Engineer: The target is a phosphoribosyltransferase from Spirochaetota.

Target sequence: MKMLEDIKARIREIAFPEIDLIVGIARGGIIPAAMLAGFLKKDLDFIWFQYRNDLHQVVFDSPLCVKLPEKPLSGKKILLVEDRVKTGSTLLKAKEELEKKGGKIISLAVNGKADISLFDENCFPFPWIMNERI

Starting minibinder: NKKEAKELLKELQKLGDKAETKDPDDIDEIQDEFIEVVKEALSEFMEEEEFDEEEKEQFAKLIKLIIKITKLFKKRLEKAKQ

Backbone model:
């Protein structure tokens, strides 16, 4: 089990590249993105997908992007934050959407494989999430 | 529930006010408190894959507040460098 201080300690160990904006993948990425924004003293925004269509049917292959950063991202170095990366499909989709707006993406996972991984281990509960359901 | 989510949004607004007025030396403690309140507010939204229109509006407000308060923290810390 990781405590909040274990996550903070890992963040302090990372030599972060230059970042202009932090973008969290809602919903799970909100807390780690906010923590990183405070630590790095950077602006914060979010990207959010919904996996159901207007008829309330689950759509796994074509999620709806319901929130994107509104400002142009041209040339900005973006730290794209996800809490847990398993297949990487959500991370890839978010990266593609932000690249369409001109962003240069550096990915971070709290747990799982990304450009920057705080941890890359078996699944563990996050200290800010009591019950994880996917 | 919806009542608790609205009260937590008001609590976040109060933290924003603190971030504007408190001494920069206290910002780390305010950031820790901010994360705890965001955690509590998010718990109201993490149980469902889909929101009704009111829930979408409340979640959008939560997101906007998180963005705004993060900017206030950044501004306060930049001023402290003077």
């Amino acid at each position: 089990m990781k405590m909040l201080e274990d996550i903070k300690a890992r963040i302090r160990e990372i030599a972060f590249p230059e970042i202009d904006l932090i973008v969290g993948i809602a919903r799970g990425g909100i807390i780690p993105a906010a923590m990183l924004a405070g630590f790095l003293k950077k602006d914060l925004d979010f990207i959010w997908f919904q996996y159901r269509n207007d008829l309330h049917q689950v759509v796994f292959d074509s999620p709806l992007c319901v929130k994107l950063p509104e400002k142009p991202l041209s040339g900005k170095k973006i730290l794209l934050v996800e809490d847990r990366v398993k297949t990487g499909s959500t991370l890839l989709k978010a990266k593609e959407e932000l690249e369409k707006k001109g962003g240069k993406i550096i990915s971070l996972a709290v747990n799982g494989k990304a450009d920057i991984s705080l941890f890359d281990e078996n699944c563990f509960p996050f200290p800010w999430i009591m019950n994880e359901r996917i | 529930n919806k009542k608790e989510a609205k009260e937590l949004l008001k609590e976040l607004q109060k933290l924003g006010d603190k971030a504007e007025t408190k001494d920069p030396d206290d910002i780390d403690e305010i950031q820790d408190e901010f994360i705890e309140v965001v955690k509590e507010a998010l718990s109201e939204f993490m149980e469902e894959e889909e929101f009704d229109e009111e829930e979408k509006e409340q979640f959008a407000k939560l997101i906007k507040l998180i963005i705004k308060i993060t900017k206030l923290f950044k501004k306060r810390l930049e001023k402290a460098k003077q």

Analyst: Nothing here is measured; all structures and effects on binding are model predictions.

Engineer: The first step makes the binder mutations Lys39Met, Ile63Leu and Thr70Ser. Lys39 touches target Trp128, Ile63 meets target Ile30, Phe46 and Lys67, and Thr70 rests on target Leu44. Is this worth synthesizing for tighter binding?

Analyst: Likely so: predicted binding improves, making this the current lead. Met39 adds target Ile31, Leu63 and Ser70 keep the old partners, and binder Met46 gains target Ile129. Methionine probably suits this hydrophobic patch better than lysine, though no mutation is isolated.

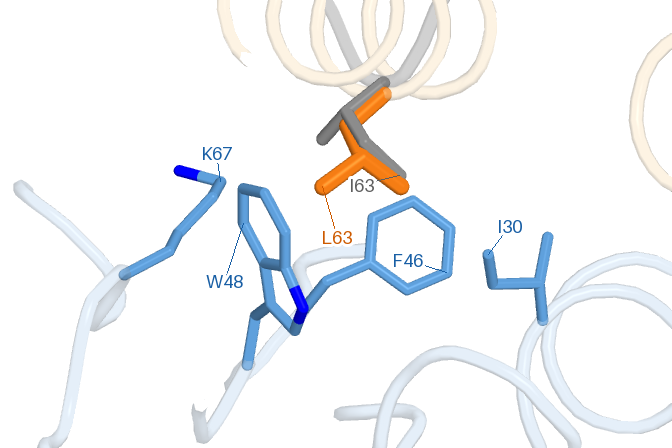
Ile63Leu beside target Ile30, Phe46 and Lys67, with the old side chain gray, the new one orange and target residues blue. Throughout, dashed lines are the polar contacts of just the one model drawn; the text goes by what most predictions agree on, which may be fewer bonds.

Engineer: Next come Leu42Arg, Phe51His, Leu63Ile and Lys81Ala. Leu42 touches target Ile30 and Ile31, loop residue Phe51 meets target Arg27 and Trp48, and Lys81 lies near target Lys41. Is affinity enhanced?

Analyst: No, predicted affinity is greatly diminished. Arg42 trades target Ile30 for Trp128, His51 only grazes target Arg27, Ile63 loses target Lys67, and Ala81 has no steady partner. A charge beside the target's isoleucines may be costly.

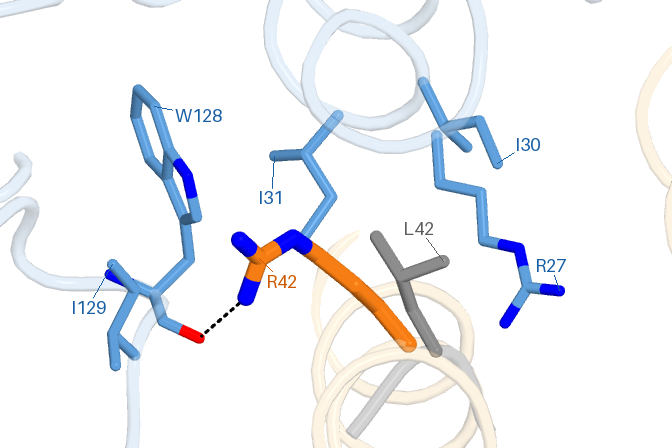
Leu42Arg near target Ile30, Ile31 and Trp128.

Engineer: What do Glu11Lys, Val38Ser and Lys64Glu do to the strength of the complex? Only Val38, on helix 2, has a steady partner, target Ile31.

Analyst: They weaken it sharply in the model. Ser38 hardly reaches that partner, Lys11 stays unengaged, and binder Ile35 loses target Met35. Reduced hydrophobic packing may outweigh Glu64's new salt bridge to target Lys67.

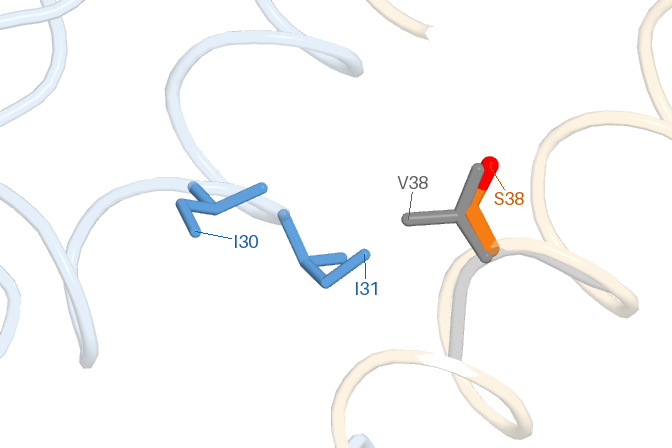
Val38Ser beside target Ile30 and Ile31.

Engineer: Would Phe45Gln with Lys74Glu be a step backward? Phe45's backbone hydrogen-bonds to target Arg27; Lys74, on helix 3, touches target Lys41 and Lys42 and salt-bridges to Asp43.

Analyst: Yes, predicted binding worsens. Gln45 keeps the backbone bond, but Glu74 puts a negative charge beside target Asp43. Repulsion is a plausible cause, even though binder Lys71 now pairs with that aspartate.

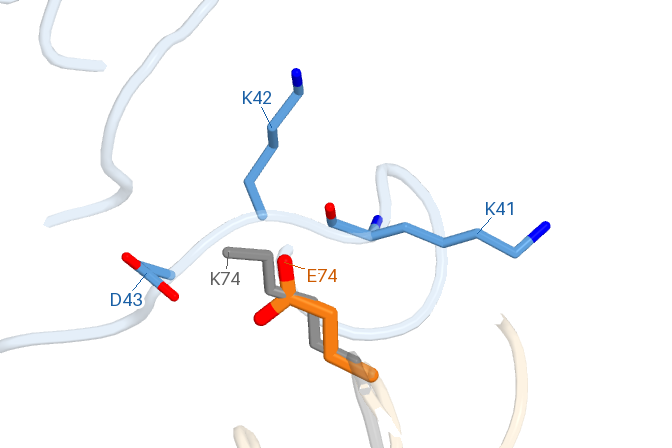
Lys74Glu beside target Lys41, Lys42 and Asp43.

Engineer: Say whether Phe59Tyr, Lys74Glu and Lys81Glu hurt or help. Phe59 contacts target Ala26, Arg27, Ile30 and Trp48; the lysines face target Asp43 and Lys41.

Analyst: They hurt predicted binding badly. Tyr59 retains only target Trp48 and Glu74 again faces a like charge, although Glu81 bridges to target Lys41. The added hydroxyl may fit poorly where phenylalanine nestles.

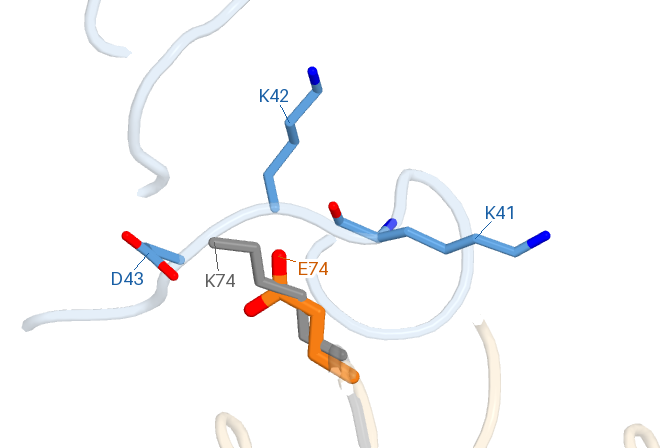
Lys74Glu with target Lys41, Lys42 and Asp43.

Engineer: Up, down or flat for Leu42Tyr, Ser43Val, Met46Glu and Ile67Tyr? On the target, Leu42 touches Ile30 and Ile31, Ser43 grazes Met130, Met46 meets Arg27 and Ile129, and Ile67 meets Asp45 and Phe46.

Analyst: Far down, by prediction. The binder cannot be placed reliably, so contacts offer no explanation. Two bulky rings and a new charge might disrupt the packing.

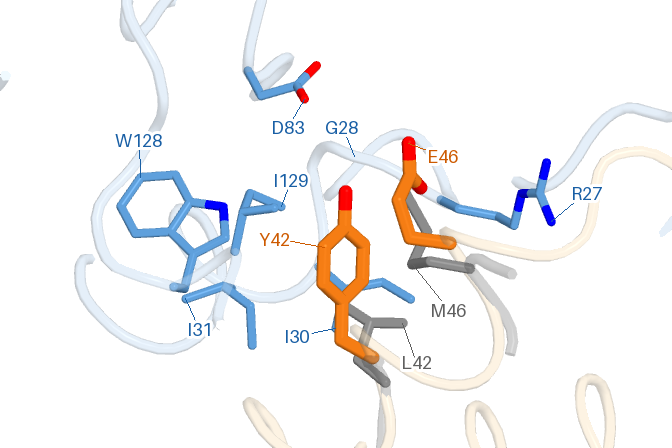
Leu42Tyr and Met46Glu near target Arg27, Ile30, Ile31 and Ile129.

Engineer: Is Phe45Trp with Phe51Asp worth making for tighter binding? Both phenylalanines contact target Arg27, and Phe51 also touches target Trp48.

Analyst: Probably not; predicted binding looks unchanged, so the current lead stays. Trp45 keeps the backbone bond, and Asp51 forms a salt bridge with target Arg27, perhaps offsetting the lost ring.

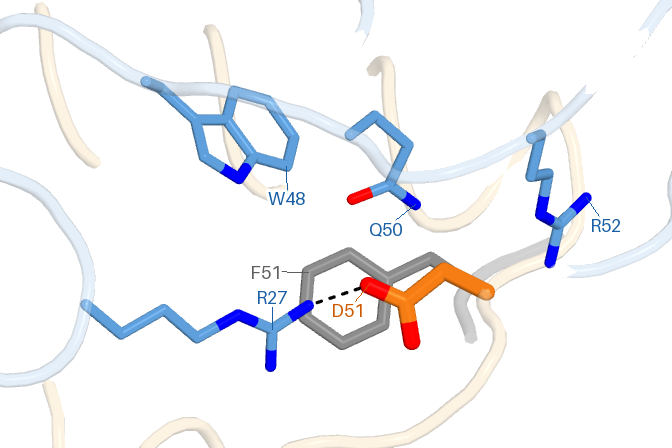
Phe51Asp near target Arg27 and Trp48.

Engineer: Do Glu48Lys and Phe51Leu enhance affinity? In the loop, Glu48's backbone bonds to target Arg27, which Phe51 also touches.

Analyst: No, computed affinity is comparable, and neither is kept. Lys48 preserves the bond, presumably because it needs no particular side chain, and Leu51 still lies against target Trp48.

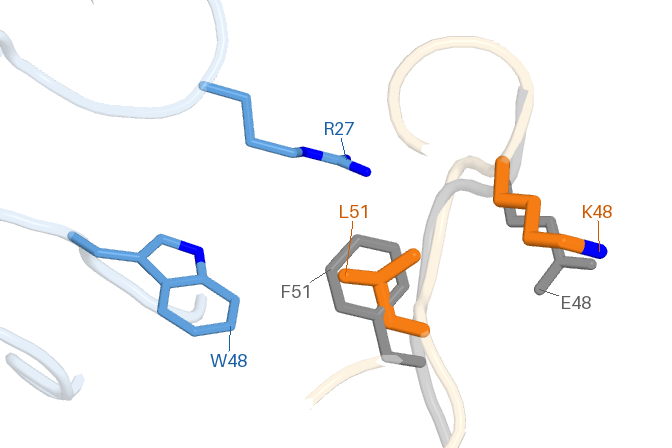
Phe51Leu and Glu48Lys beside target Arg27 and Trp48.

Engineer: What do Phe45Ile and Phe51Trp, replacing those two rings by target Arg27, do to the complex?

Analyst: They are predicted to weaken it. Trp51 keeps both partners, but binder positions 45 and 48 lose their backbone bonds to target Arg27, suggesting an unfavorable shift around the loop.

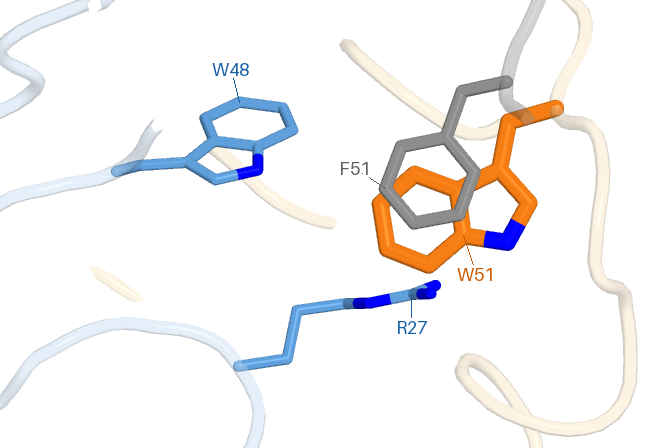
Phe51Trp beside target Arg27 and Trp48.

Engineer: Would Gln31Tyr, Ile66Glu and Ser70Val set the binder back? Gln31 grazes target Gly38, Ile66 touches target Phe46, and Ser70 meets target Leu44.

Analyst: Yes, modelled binding worsens greatly, and no dependable pose emerges. Glutamate facing the nonpolar ring of target Phe46 is a suspect, since burying a charge costs it its surrounding water.

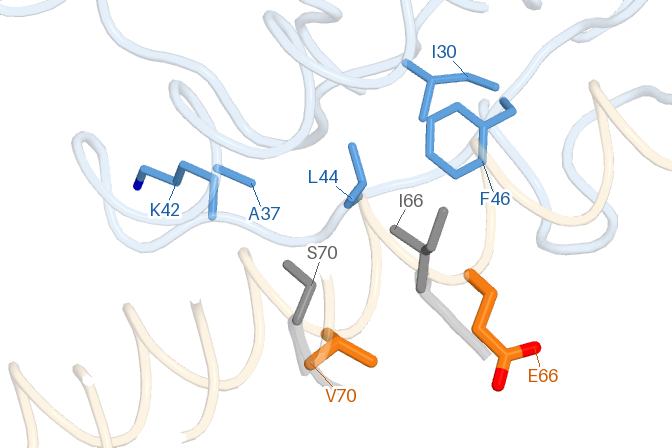
Ile66Glu and Ser70Val, overlaid on the earlier design's pose, near target Leu44 and Phe46.

Engineer: Do Met39Ile, Phe51His and Leu63Gln help or hurt? The old residues' target partners include Trp128, Trp48 and Phe46, respectively.

Analyst: They hurt severely in the prediction, leaving the binder's placement uncertain. Polar glutamine may suit target Ile30 and Phe46 poorly, but the three effects cannot be separated.

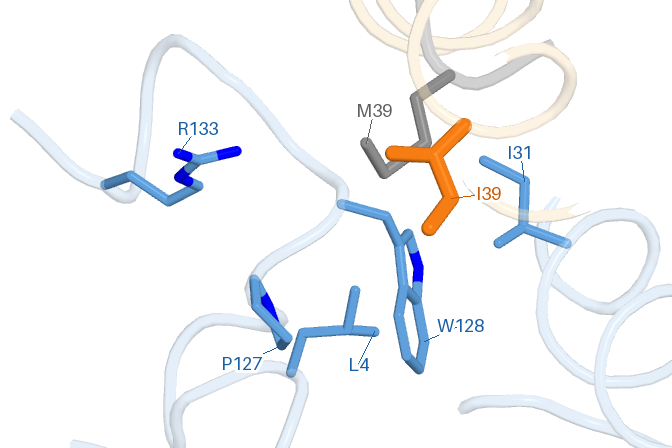
Met39Ile near target Leu4, Ile31 and Trp128.

Engineer: Up, down or flat for Phe51Leu, Lys56Ala and Phe59Leu? All three old residues lean on target Trp48.

Analyst: Flat, by prediction, so none carries forward. Leu59 loses target Ala26 and Ile30, but all three replacements still touch the tryptophan. Smaller nonpolar side chains apparently cover it adequately.

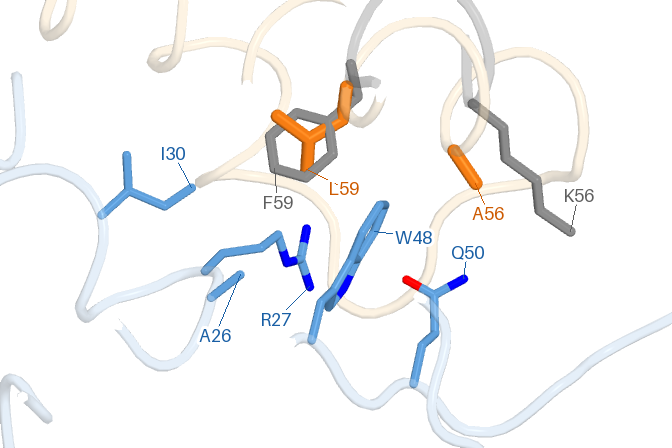
Phe59Leu and Lys56Ala near target Arg27, Ile30 and Trp48.

Engineer: Is a variant with Met39Trp, Met46Ile and Phe51Tyr worth synthesizing? Met39 touches target Ile31 and Trp128, Met46 target Arg27 and Ile129, and Phe51 target Arg27 and Trp48.

Analyst: No, it is expected to bind worse. Trp39 spreads across target Pro127 through Met130, while Ile46 and Tyr51 hydrogen-bond to target Arg27 instead of packing against it. That lost packing may matter more than the tryptophan's wider reach.

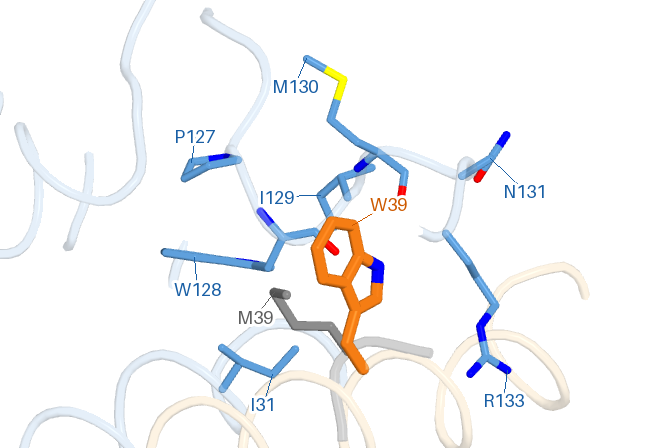
Met39Trp near target Ile31, Pro127, Trp128, Ile129 and Met130.

Engineer: Do Gln31Phe and Leu42Thr enhance affinity? On helix 2, Gln31 skims target Gly38, and Leu42 contacts target Ile30 and Ile31.

Analyst: Yes, predicted affinity is enhanced, and this becomes the current lead. Phe31 lies on target Met35 and Gly38, Thr42 keeps target Ile30, and binder Lys71 gains a salt bridge to target Asp43. Glycine plausibly leaves room for a ring, though either mutation could be responsible.

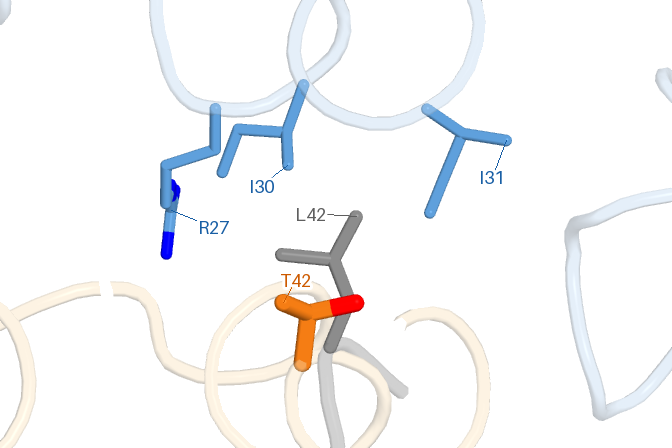
Leu42Thr beside target Arg27, Ile30 and Ile31.

Engineer: How do Glu40Asp, Phe45Tyr and Phe59His affect the complex's strength? Glu40 has no steady partner, Phe45 bonds to target Arg27, and Phe59 spans target Ala26, Arg27, Ile30 and Trp48.

Analyst: The modelled complex is much weaker. Asp40 and Tyr45 make no lasting contact, and His59 keeps only target Trp48. As with tyrosine, a more polar ring seems unsuited to position 59.

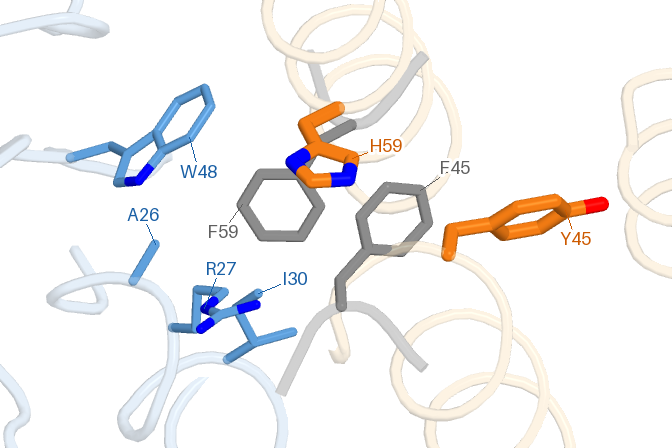
Phe59His and Phe45Tyr near target Ala26, Arg27, Ile30 and Trp48.

Engineer: Would Phe59Leu, Ile67Leu, Lys74Gln and Glu78Trp be a step backward? Phe59 fills that same site, Ile67 lines target Leu44 through Phe46, Lys74 pairs with target Asp43, and Glu78 brushes target Lys41.

Analyst: Yes, computed binding worsens. Leu67 and Trp78 keep similar contacts, but Gln74 lacks the salt bridge, and binder Leu59 and Thr42 both lose target Ile30. Either kind of loss could contribute.

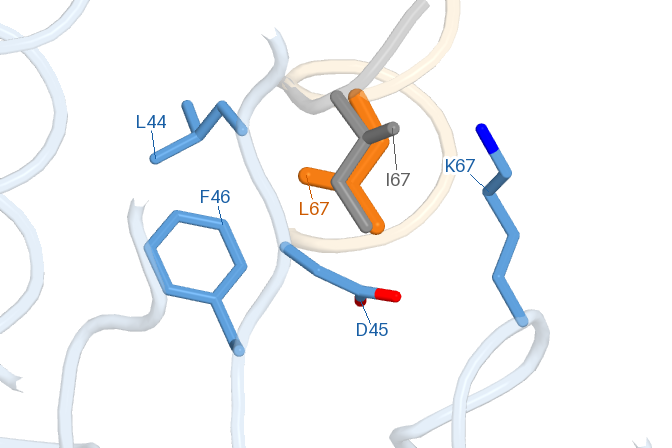
Ile67Leu beside target Leu44, Asp45 and Phe46.

Engineer: Say whether Lys56Met with Ile67Val hurts or helps. Lys56 touches target Trp48 and hydrogen-bonds to target Gln50; Ile67 lines the same target strand.

Analyst: Neither, in the prediction, so the current lead stands. Met56 exchanges target Gln50 for Val66, and Val67 loses target Asp45 but holds Leu44 and Phe46. The retained hydrophobic contacts probably suffice.

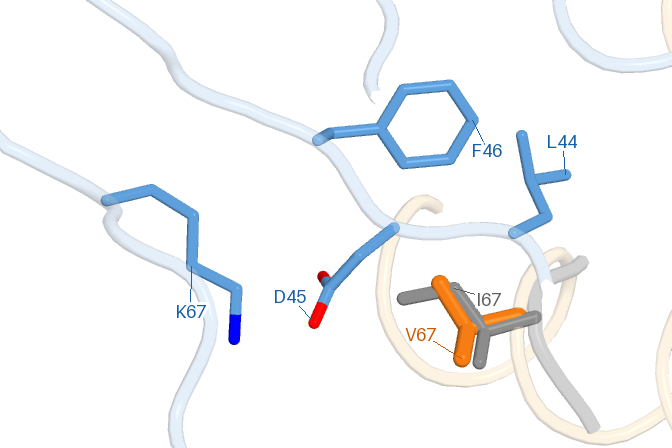
Ile67Val beside target Leu44, Asp45 and Phe46.

Engineer: Up, down or flat for Ile35Val with Val38Ile? Ile35 sits against target Ala34 and Met35, and Val38 against target Ile31.

Analyst: Predicted binding goes down. Val35 loses target Ala34, while Ile38 gains no partner. Both remain hydrophobic, so shape seems to matter along this target helix.

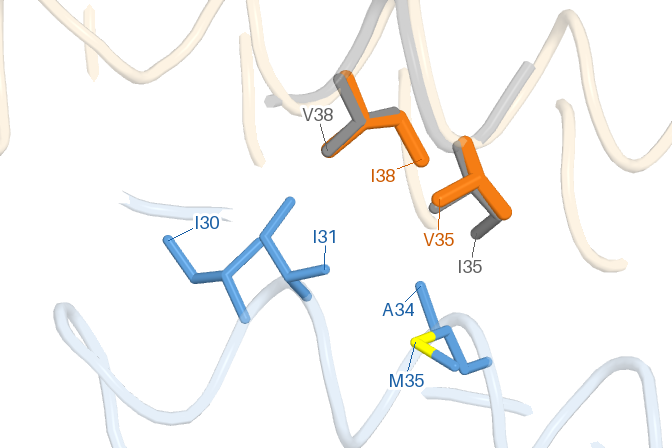
Ile35Val and Val38Ile near target Ile31, Ala34 and Met35.

Engineer: Are Leu8Asn, Glu48Lys, Leu77Ala and Lys81Asp together worth making? Leu8 and Lys81 have no steady target contact in the current lead, Glu48 bonds to target Arg27, and Leu77 touches target Gly38 and Lys41.

Analyst: Likely so; predicted binding improves, and all four are kept. Asp81 forms a salt bridge with target Lys41, which Ala77 still touches. Lys48 retains the backbone bond and Asn8 stays unengaged. The new charge pair may contribute, although Glu81's similar bridge does not rescue the earlier variant.

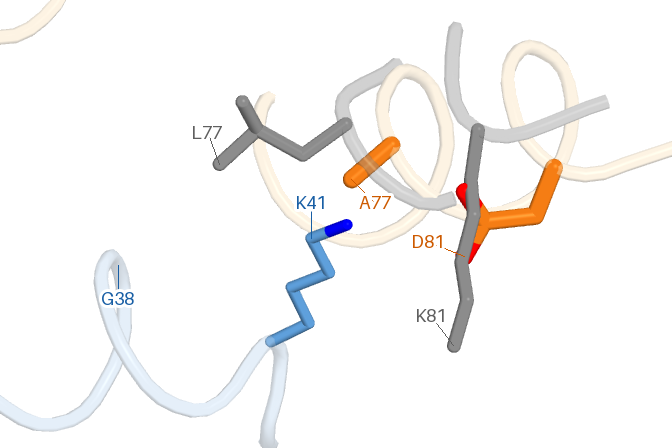
Leu77Ala and Lys81Asp beside target Gly38 and Lys41.

Engineer: Which design is best overall?

Analyst: That one, predicted to bind far better than the start, with a confidently modelled interface. It carries Leu8Asn, Gln31Phe, Lys39Met, Leu42Thr, Glu48Lys, Ile63Leu, Thr70Ser, Leu77Ala and Lys81Asp.

Final sequence: NKKEAKENLKELQKLGDKAETKDPDDIDEIFDEFIEVVMEATSEFMEKEEFDEEEKEQFAKLLKLIIKISKLFKKRAEKADQ

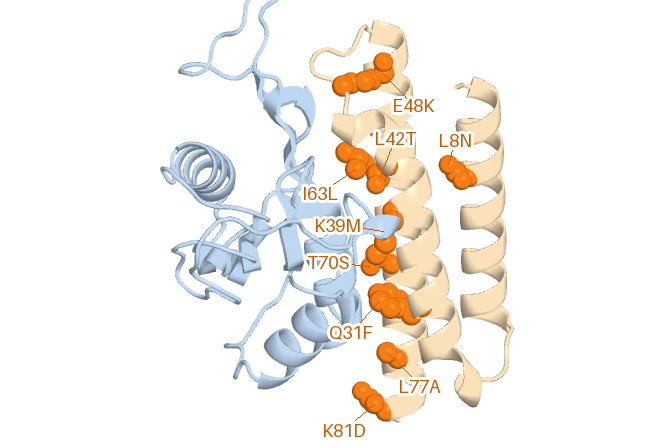
The final complex, with the target pale blue, the binder pale orange and side chains that differ from the start as orange spheres.

Engineer: What does this target want from a binder?

Analyst: The predictions favor a closely fitted, mostly hydrophobic face, though grouped mutations make each position's role an inference. On helix 2, Phe31, Ile35, Val38 and Met39 cover the target helix from Ile31 to Gly38, with compact Thr42 and flexible Met46 against target Ile30. Helix 3 favors nonpolar residues at 59, 63, 66 and 67, over target Ile30, Leu44, Phe46 and Trp48.

Around that core, they favor positive Lys71 and Lys74 by target Asp43, negative Asp81 by target Lys41, and backbone bonds from 45 and 48 to target Arg27. Binder position 51 appears to accept leucine or aspartate. They disfavor variants with arginine or tyrosine at 42, polar rings at 59, polar or charged residues at 63 and 66, resized side chains at 35 and 38, or no positive charge at 74.